Substitution series in a nanobody designed against synthetically lethal with a defective Min system protein A

The target is the bacterial protein known as synthetically lethal with a defective Min system protein A.

Target sequence: MSFIEDSLITRINLILKDEKETMTRLRLIVQLILGFGERNPGLTRILTGHALMFEQDRLQGRINQLFERIEVQLRQVMRERKMREGEAFQADEALLASQLLAFCEGLLSRYVSF

Starting nanobody (VHH) sequence, numbered sequentially rather than by an antibody scheme: EVQLVESGGGVVQPGGSLRLSCAASGFTFRLYAMYWYRQAAGIERELIASIAIDDYALYVDSVKGRFTISRDNSENTMYLQMNSLRAEDTGLYYCAADGRRGGRVETYWGQGTLVTVSS

Predicted complex (target, then binder):
């Protein structure tokens, strides 16, 4: 679990290091999250609340922390757009980051339900 | 509990300098990006500078070259050095950080410190 969490965060950090255009950064992060979930369906069931209840409590805390770290990074990426590109998002960046992550969770949930 | 406390604001003439501080507690300071925002009267609060966990700094064009963001992880304090101040820099300056509370990511804000640039 911890090794997998660190691997995902490390890959996000590599995207941010290598890519500076905001919409490309966001697209690559979304693609990474969805591809990670596709390759790891057991973890995806835990991430989306589909796991068995008695194991869910021990792993859910670690998964919630992972999503919170990703959300913080998405907020940073969105807030930086004005400084990097001269344009801010027209909506609140905190709300947009939350919505984007919820979108990823929804797609992952649909993946493991089928 | 996360707390952010700004200080260093004041009245200064155009062309002058001020150094703002943001003392932080209640989180692992070195693990988060931090931000300076400012708010002029009648205008929405705007982001003006950020400092990433690797100390990479970004600025909006209007302050680039005049303002310098930095931090000291040993003192859990972020700074904003403001040089060549202009009347349009007048406003309330806030520090901010994103953090975790109760399984949600929230933005924490200081109370703000007032900077007045007037001749």
């Amino acid at each position: 679990m911890s090794f997998i969490e660190d691997s995902l965060i490390t890959r996000i950090n590599l995207i941010l290091k290598d890519e500076k255009e905001t919409m490309t950064r966001l697209r690559l992060i979304v693609q990474l999250i969805l591809g990670f979930g596709e390759r790891n369906p057991g973890l995806t069931r835990i991430l989306t609340g589909h796991a068995l209840m008695f194991e869910q409590d021990r792993l859910q805390g670690r998964i919630n922390q992972l999503f919170e770290r990703i959300e913080v990074q998405l907020r940073q990426v969105m807030r930086e757009r004005k400084m990097r590109e001269g344009e801010a998002f027209q909506a609140d960046e905190a709300l947009l980051a939350s919505q984007l992550l919820a979108f990823c969770e929804g797609l992952l949930s649909r993946y493991v339900s089928f | 509990e996360v707390q952010l406390v700004e200080s260093g604001g004041g009245v200064v003439q155009p062309g002058g300098s001020l150094r703002l501080s943001c003392a932080a507690s209640g989180f692992t300071f070195r693990l988060y990006a931090m931000y300076w925002y400012r708010q002029a009267a009648g205008i929405e609060r705007e982001l003006i500078a950020s400092i990433a966990i690797d100390d990479y700094a970004l600025y909006v064009d209007s302050v680039k070259g005049r303002f310098t963001i930095s931090r000291d992880n040993s003192e859990n304090t972020m700074y904003l050095q403001m040089n060549s101040l202009r009347a349009e820099d007048t406003g309330l300056y806030y520090c901010a950080a994103d953090g975790r509370r109760g399984g949600r990511v929230e933005t924490y804000w200081g109370q703000g410190t007032l900077v007045t640039v007037s001749s």

All structures here are computed, and the effect of each substitution is inferred from the predicted interface rather than measured.

The first design carries D54F in CDR2, and its predicted effect on binding is strongly favorable relative to the start. Binder Asp54 has no consistent partner, whereas Phe54 rests against target Ile9, Ile12, Arg69 and Gln73 and forms a backbone hydrogen bond with Asn13. The ring probably covers a largely nonpolar patch between helices that suits a carboxylate poorly. The binder also shifts: its Leu31, Tyr35 and Leu47 gain contact with target Arg69, Gln76 and Glu80, respectively, while its Asp98 and Arg100 lose salt bridges to Arg75 and Glu68. This design becomes the incumbent, the best so far and the basis for further substitution.

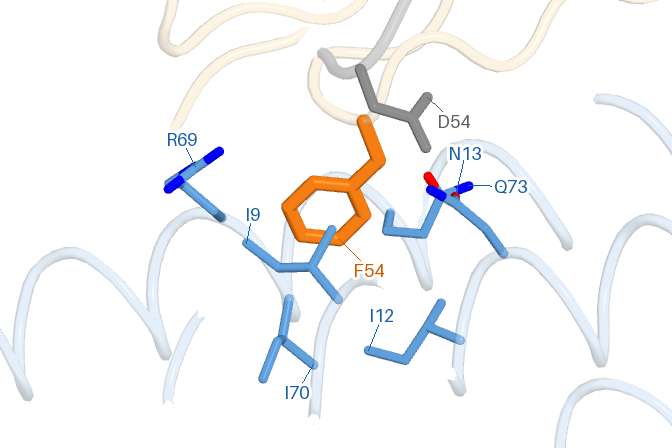
D54F is shown with the old binder laid onto the new pose, the old side chain in gray, the new one in orange, and target Ile9, Ile12, Asn13, Arg69, Ile70 and Gln73 in blue. In every panel, a dashed line is a polar contact in that particular model; the text follows the consensus of the predictions, so the two can differ.

A52S, also in CDR2, is predicted to make the binder stick to the target more tightly. Alanine and serine both only graze target Gln73 and Gln76, so direct contacts do not explain the gain. The small polar side chain may act through its surroundings: binder Ser50 gains a hydrogen bond to target Gln76 and binder Arg100 regains its salt bridge to Glu68, although binder Tyr56 loses hydrogen bonds to Arg25 and Arg84. A52S is carried forward with D54F.

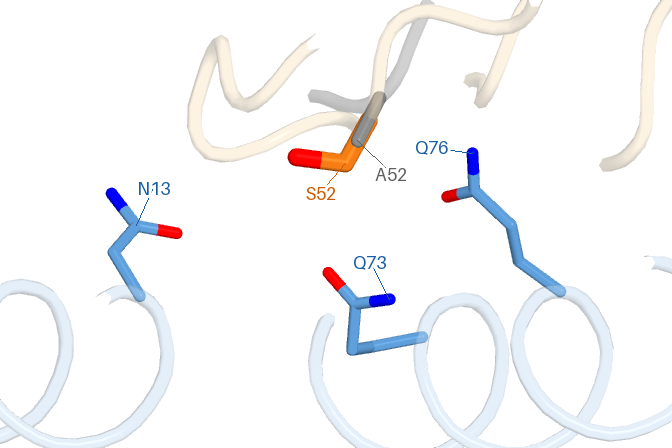
A52S is shown with target Asn13, Gln73 and Gln76.

One would expect the S52I design to bind far more weakly than the incumbent. Isoleucine presses against target Gln73 and Gln76, which serine scarcely reaches, but its neighbors suffer. Binder Ile53 loses target Val72, and binder Phe54 loses both its contact with Ile12 and its backbone hydrogen bond to Asn13. The branched side chain appears to prop the loop away from more valuable contacts. Ser52 is retained.

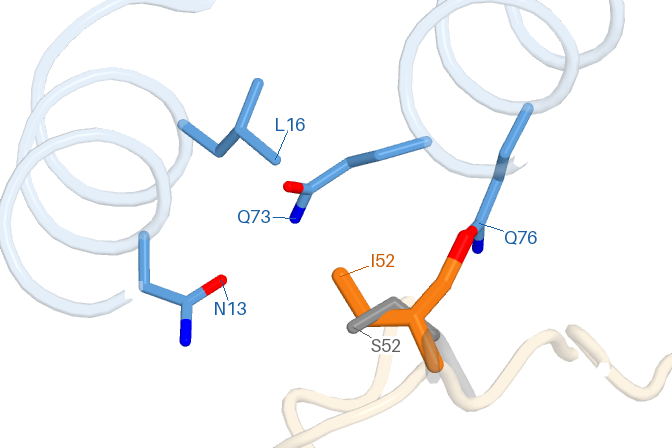
S52I is shown with target Asn13, Leu16, Gln73 and Gln76.

With D98G in CDR3, the modelled hold on the target is essentially unchanged. Binder Asp98 forms a salt bridge with target Arg79, while glycine only brushes Val72 and Arg75. Elsewhere, binder Thr107 gains a hydrogen bond to target Arg75, and binder Arg30 loses one to Gln65. The salt bridge seems dispensable, or else is offset by the new bond. The incumbent keeps Asp98.

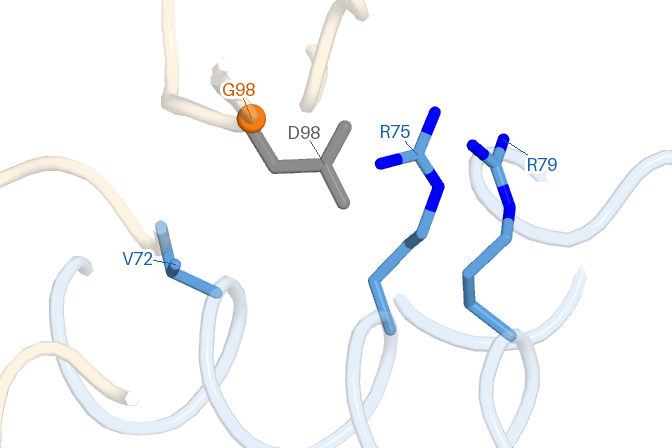
D98G is shown with target Val72, Arg75 and Arg79.

As for Y56D in CDR2, the design ends up binding worse in the prediction. Binder Tyr56 lies against target Leu16 and Lys17, whereas aspartate makes only marginal contact with Asn13 and Lys17. An aromatic ring can cover leucine and the aliphatic stem of lysine, and a negative charge near that lysine apparently does not compensate for uncovering them. Among other changes, binder Ala33 and Ile51 gain contact with target Gln76, and binder Glu44 loses its salt bridge to Lys82. Tyr56 stays.

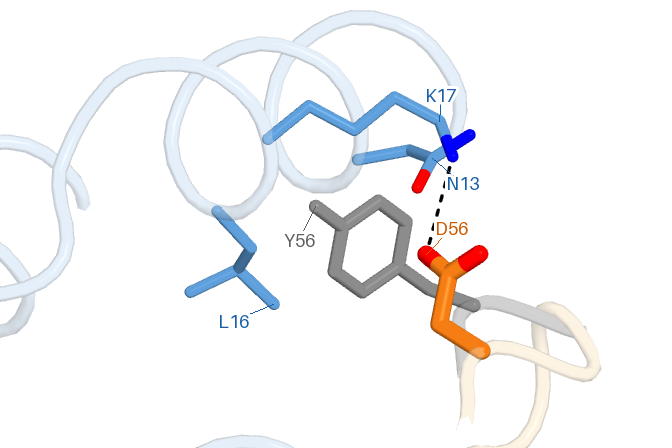
Y56D is shown with target Asn13, Leu16 and Lys17.

The computed interface after T107Q in CDR3 is much less stable. Binder Thr107 hydrogen-bonds to target Arg79, which glutamine hardly contacts, perhaps because its polar group sits too far from the backbone. The binder also loses the Ser50 hydrogen bond to target Gln76 and the salt bridges from Arg100 and Arg104 to target Glu68 and Asp92. New contacts from binder Asp98 to Arg75 and from binder Val105 to Ala94 do not appear to make up the difference, and the substitution is dropped.

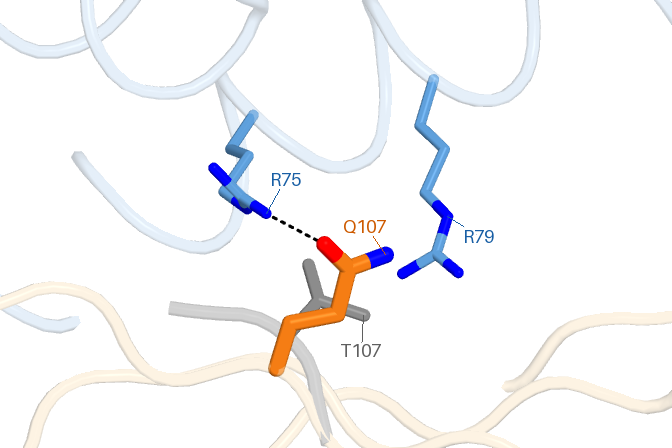
T107Q is shown with target Arg75 and Arg79.

The predicted effect of D98H on binding is strongly unfavorable. Where binder Asp98 pairs with target Arg79, the histidine design cannot be placed reliably on the target, so its contacts are unknown. Since glycine is tolerated here, added bulk is a likelier cause than the missing charge. The incumbent stands.

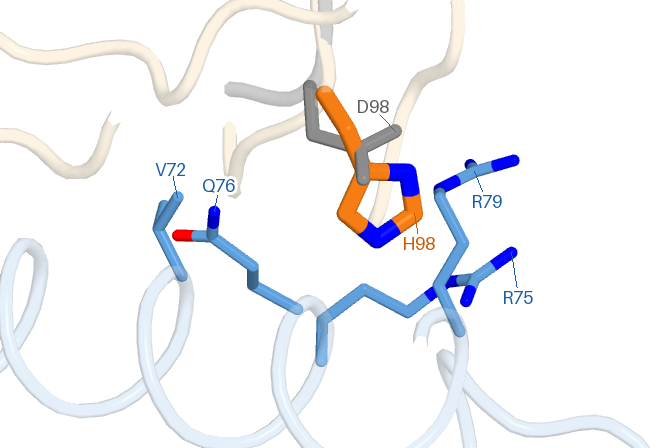
D98H is shown laid onto the earlier design's pose, with target Val72, Arg75, Gln76 and Arg79.

Put simply, D98W is expected to make the binder stick far less tightly. The carboxylate that pairs with target Arg79 is removed, and again no dependable binding geometry emerges. Together with glycine and histidine, tryptophan suggests that binder position 98 has room for a small residue but not for a ring. Asp98 is kept.

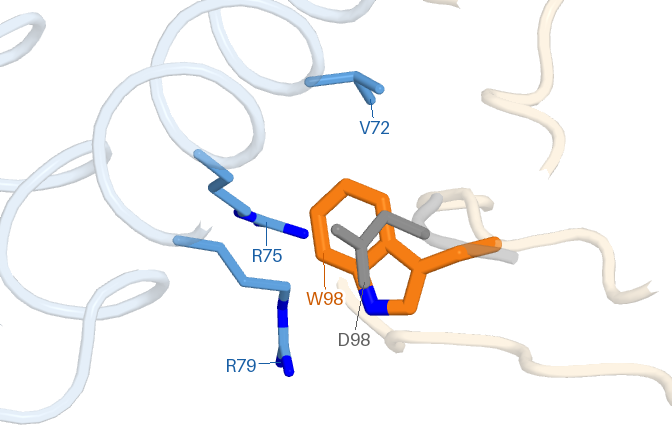
D98W is shown with target Val72, Arg75 and Arg79.

With R100K in CDR3, the predicted hold on the target stays about the same. Binder Arg100 lies along target Glu68 and Glu71 and forms salt bridges with them. Lysine, likewise long and positive, preserves the packing and the bridge to Glu71, and the missing bridge to Glu68 has no evident cost. The substitution is not adopted.

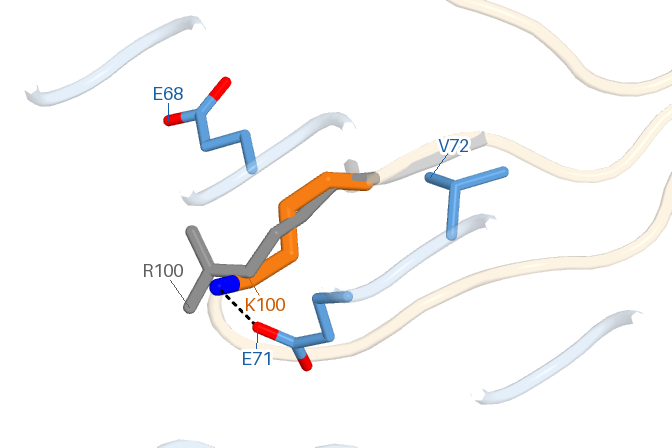
R100K is shown with target Glu68, Glu71 and Val72.

The S50F design, altered in CDR2, would be expected to bind more weakly than the incumbent. Binder Ser50 hydrogen-bonds to target Gln76 and Glu80. Phenylalanine touches the same residues but cannot replace those bonds, and so probably leaves polar groups covered and unsatisfied. Binder Phe54 gains contact with target Ile70, apparently too little to compensate. Ser50 remains.

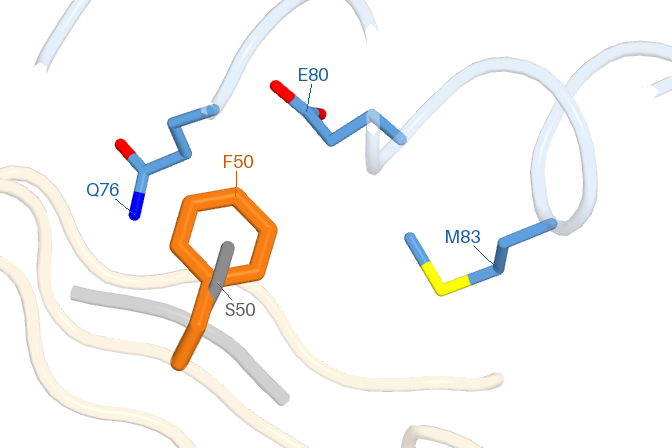
S50F is shown with target Gln76, Glu80 and Met83.

As for R100F, the modelled design binds about as well as before. Phenylalanine still lies against target Glu68 and Glu71, without arginine's salt bridges, and binder Arg30 loses its hydrogen bond to target Gln65. Covering this stretch of helix may matter more than matching its charge. The incumbent is unchanged.

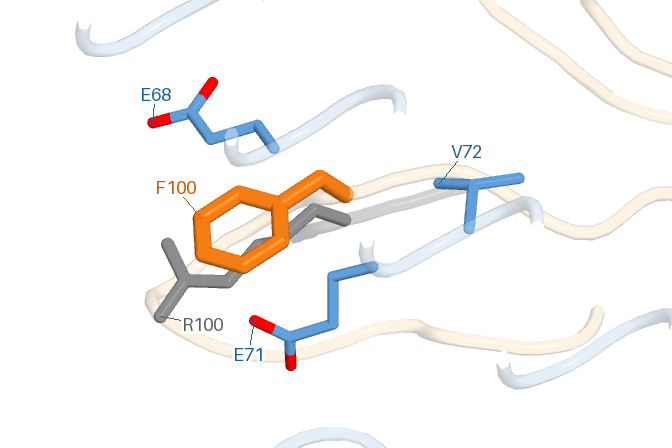
R100F is shown with target Glu68, Glu71 and Val72.

The predicted interface after I53L in CDR2 is plausibly as stable as before. Both isomers contact target Arg69 and Val72, consistent with a site that accepts a medium aliphatic side chain however it branches. Target Gln76 exchanges its hydrogen bond with binder Ser50 for a backbone hydrogen bond with binder Ile51 and contact with Ala33. Ile53 is retained.

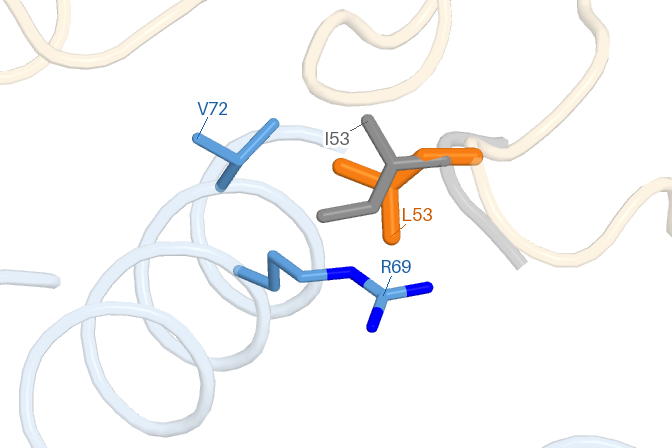
I53L is shown with target Arg69 and Val72.

Y35Q in CDR1 has no appreciable effect on predicted binding. Binder Tyr35 rests on target Gln76 and Arg79, and glutamine keeps only the Arg79 contact. Binder Ser52 gains a hydrogen bond to target Gln73 and binder Phe54 reaches Ile70, while binder Arg30 loses its bond to Gln65. The ring seems unnecessary, possibly because these changes balance out. Tyr35 stays in the incumbent.

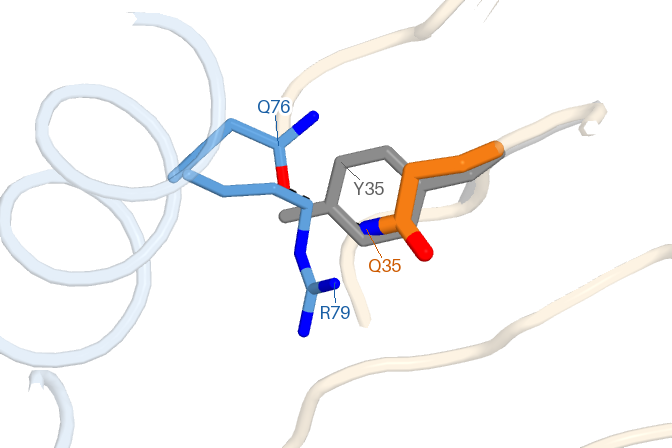
Y35Q is shown with target Gln76 and Arg79.

I51V in CDR2 is predicted to leave the binder sticking to the target much as before. Isoleucine and valine each only skim target Gln76, so shortening the side chain presumably takes little from the interface. The substitution is not carried forward.

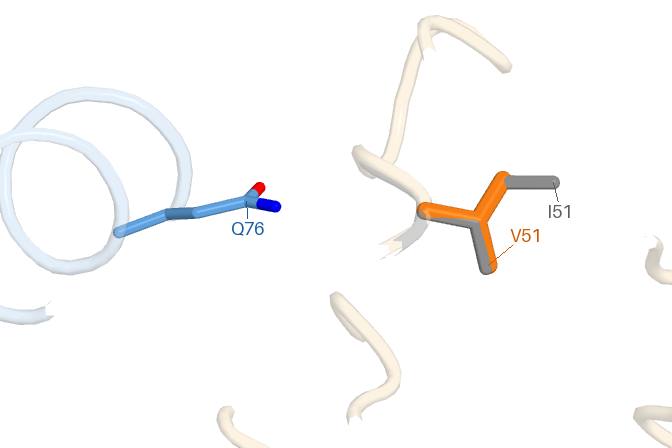
I51V is shown with target Gln76.

With R100Y, the computed hold on the target is effectively unchanged. Tyrosine behaves like phenylalanine, keeping contact with target Glu68 and Glu71 while giving up the salt bridges, and binder Arg30 again loses its bond to target Gln65. Binder position 100 thus appears to accept large side chains whether charged or not. Arg100 remains.

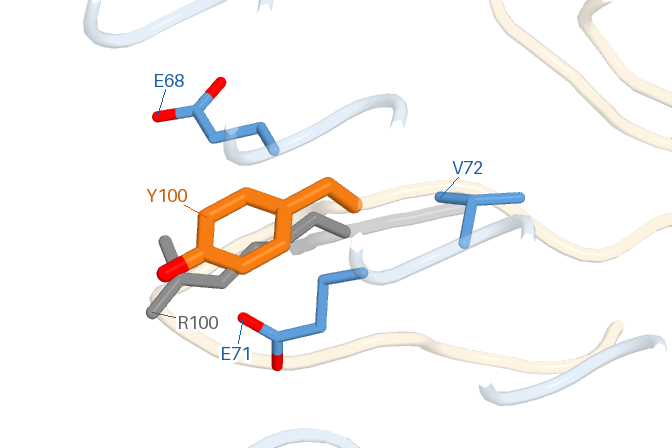
R100Y is shown with target Glu68, Glu71 and Val72.

One would expect T107D to weaken binding relative to the incumbent. Although aspartate might seem a natural partner for target Arg79, it loses threonine's hydrogen bond to that residue and finds no lasting contact of its own. Binder Ser50 and Arg30 lose their bonds to target Gln76 and Gln65, while binder Ile53, Phe54 and Asp98 pick up target Gln73, Ile70 and Arg75. As with glutamine, the likely reason is that polarity alone cannot replace threonine's well-placed hydroxyl. Thr107 is kept.

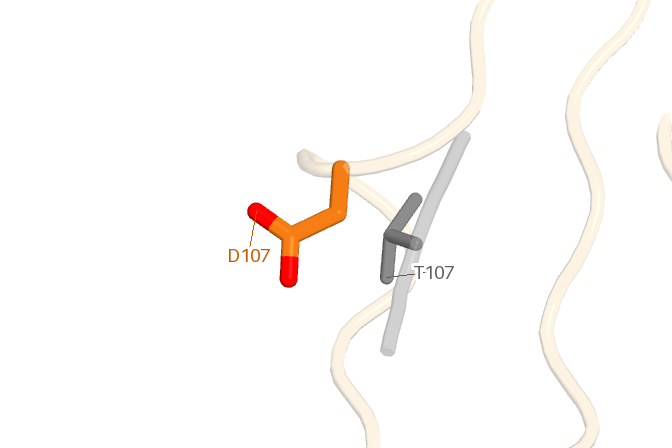
T107D is shown with the old binder laid onto the new pose and no target residue near enough to draw.

As for I53Y, the design is predicted to bind worse. Tyrosine keeps isoleucine's contact with target Arg69 but loses Val72. Binder Arg30 and Leu31 also release target Gln65, and binder Ser50 loses its bond to Gln76, although binder Phe54 gains packing against Asn13. Given that leucine is tolerated, the long, rigid ring probably fits this site less well than a compact aliphatic group. The substitution is set aside.

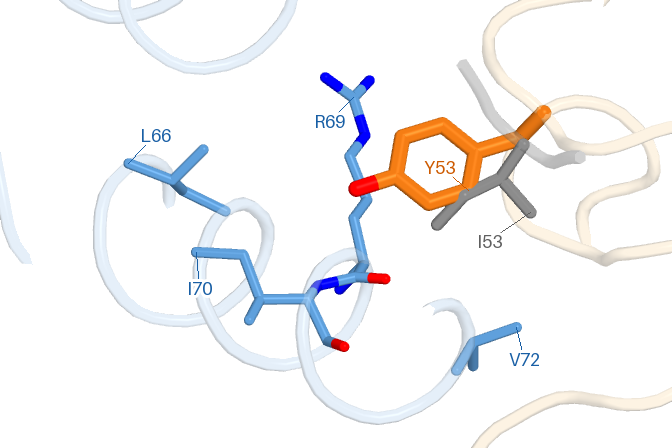
I53Y is shown with target Leu66, Arg69, Ile70 and Val72.

The modelled interface after L58D in CDR2 is more stable. Binder Leu58 rests against target Glu80, whereas aspartate forms salt bridges with target Lys20 and Arg84. Binder Tyr56 also gains a hydrogen bond to Lys20, while binder Arg30 loses its bond to Gln65. A carboxylate likely complements these basic residues in a way that leucine cannot. This design becomes the incumbent.

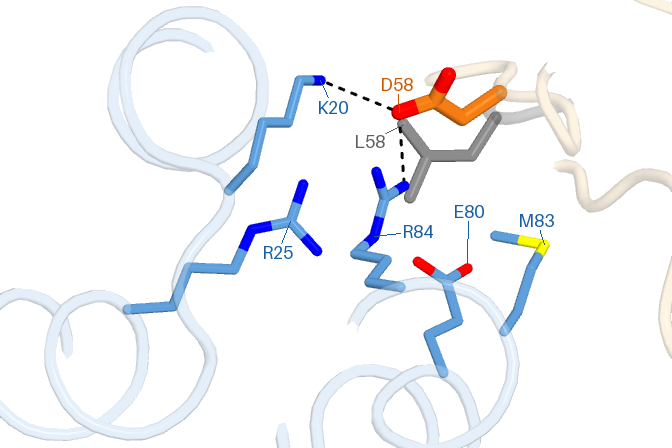
L58D is shown with target Lys20, Arg25, Glu80, Met83 and Arg84.

The best design overall combines A52S, D54F and L58D. It is predicted to bind far better than the start, and its interface is modelled with confidence.

Final sequence: EVQLVESGGGVVQPGGSLRLSCAASGFTFRLYAMYWYRQAAGIERELIASISIFDYADYVDSVKGRFTISRDNSENTMYLQMNSLRAEDTGLYYCAADGRRGGRVETYWGQGTLVTVSS

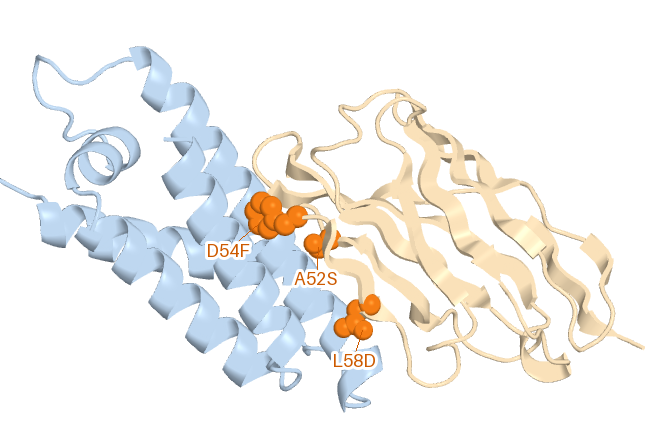
The whole final complex is shown with the target in pale blue, the binder in pale orange, and the side chains changed by A52S, D54F and L58D as orange spheres.

The predictions favor a binder anchored through CDR2, with an aromatic ring at position 54 against target Ile9, Ile12, Arg69 and Gln73, and another at 56 over target Leu16 and Lys17. They also favor a medium aliphatic residue at 53 for target Arg69 and Val72, aspartate at 58 for target Lys20 and Arg84, and small polar serines at 50 and 52 facing target Gln73, Gln76 and Glu80. In CDR3 they favor threonine at 107, bonded to target Arg79, and a small residue at 98. Binder Leu31, Tyr37, Glu44, Leu47, Val60, Arg104 and Val105 also contact the target but are untested, while positions 35, 51 and 100 tolerate the substitutions tried. The predictions disfavor bulk at binder positions 50, 52 and 98, tyrosine at 53, aspartate at 54 or 56, and glutamine or aspartate at 107.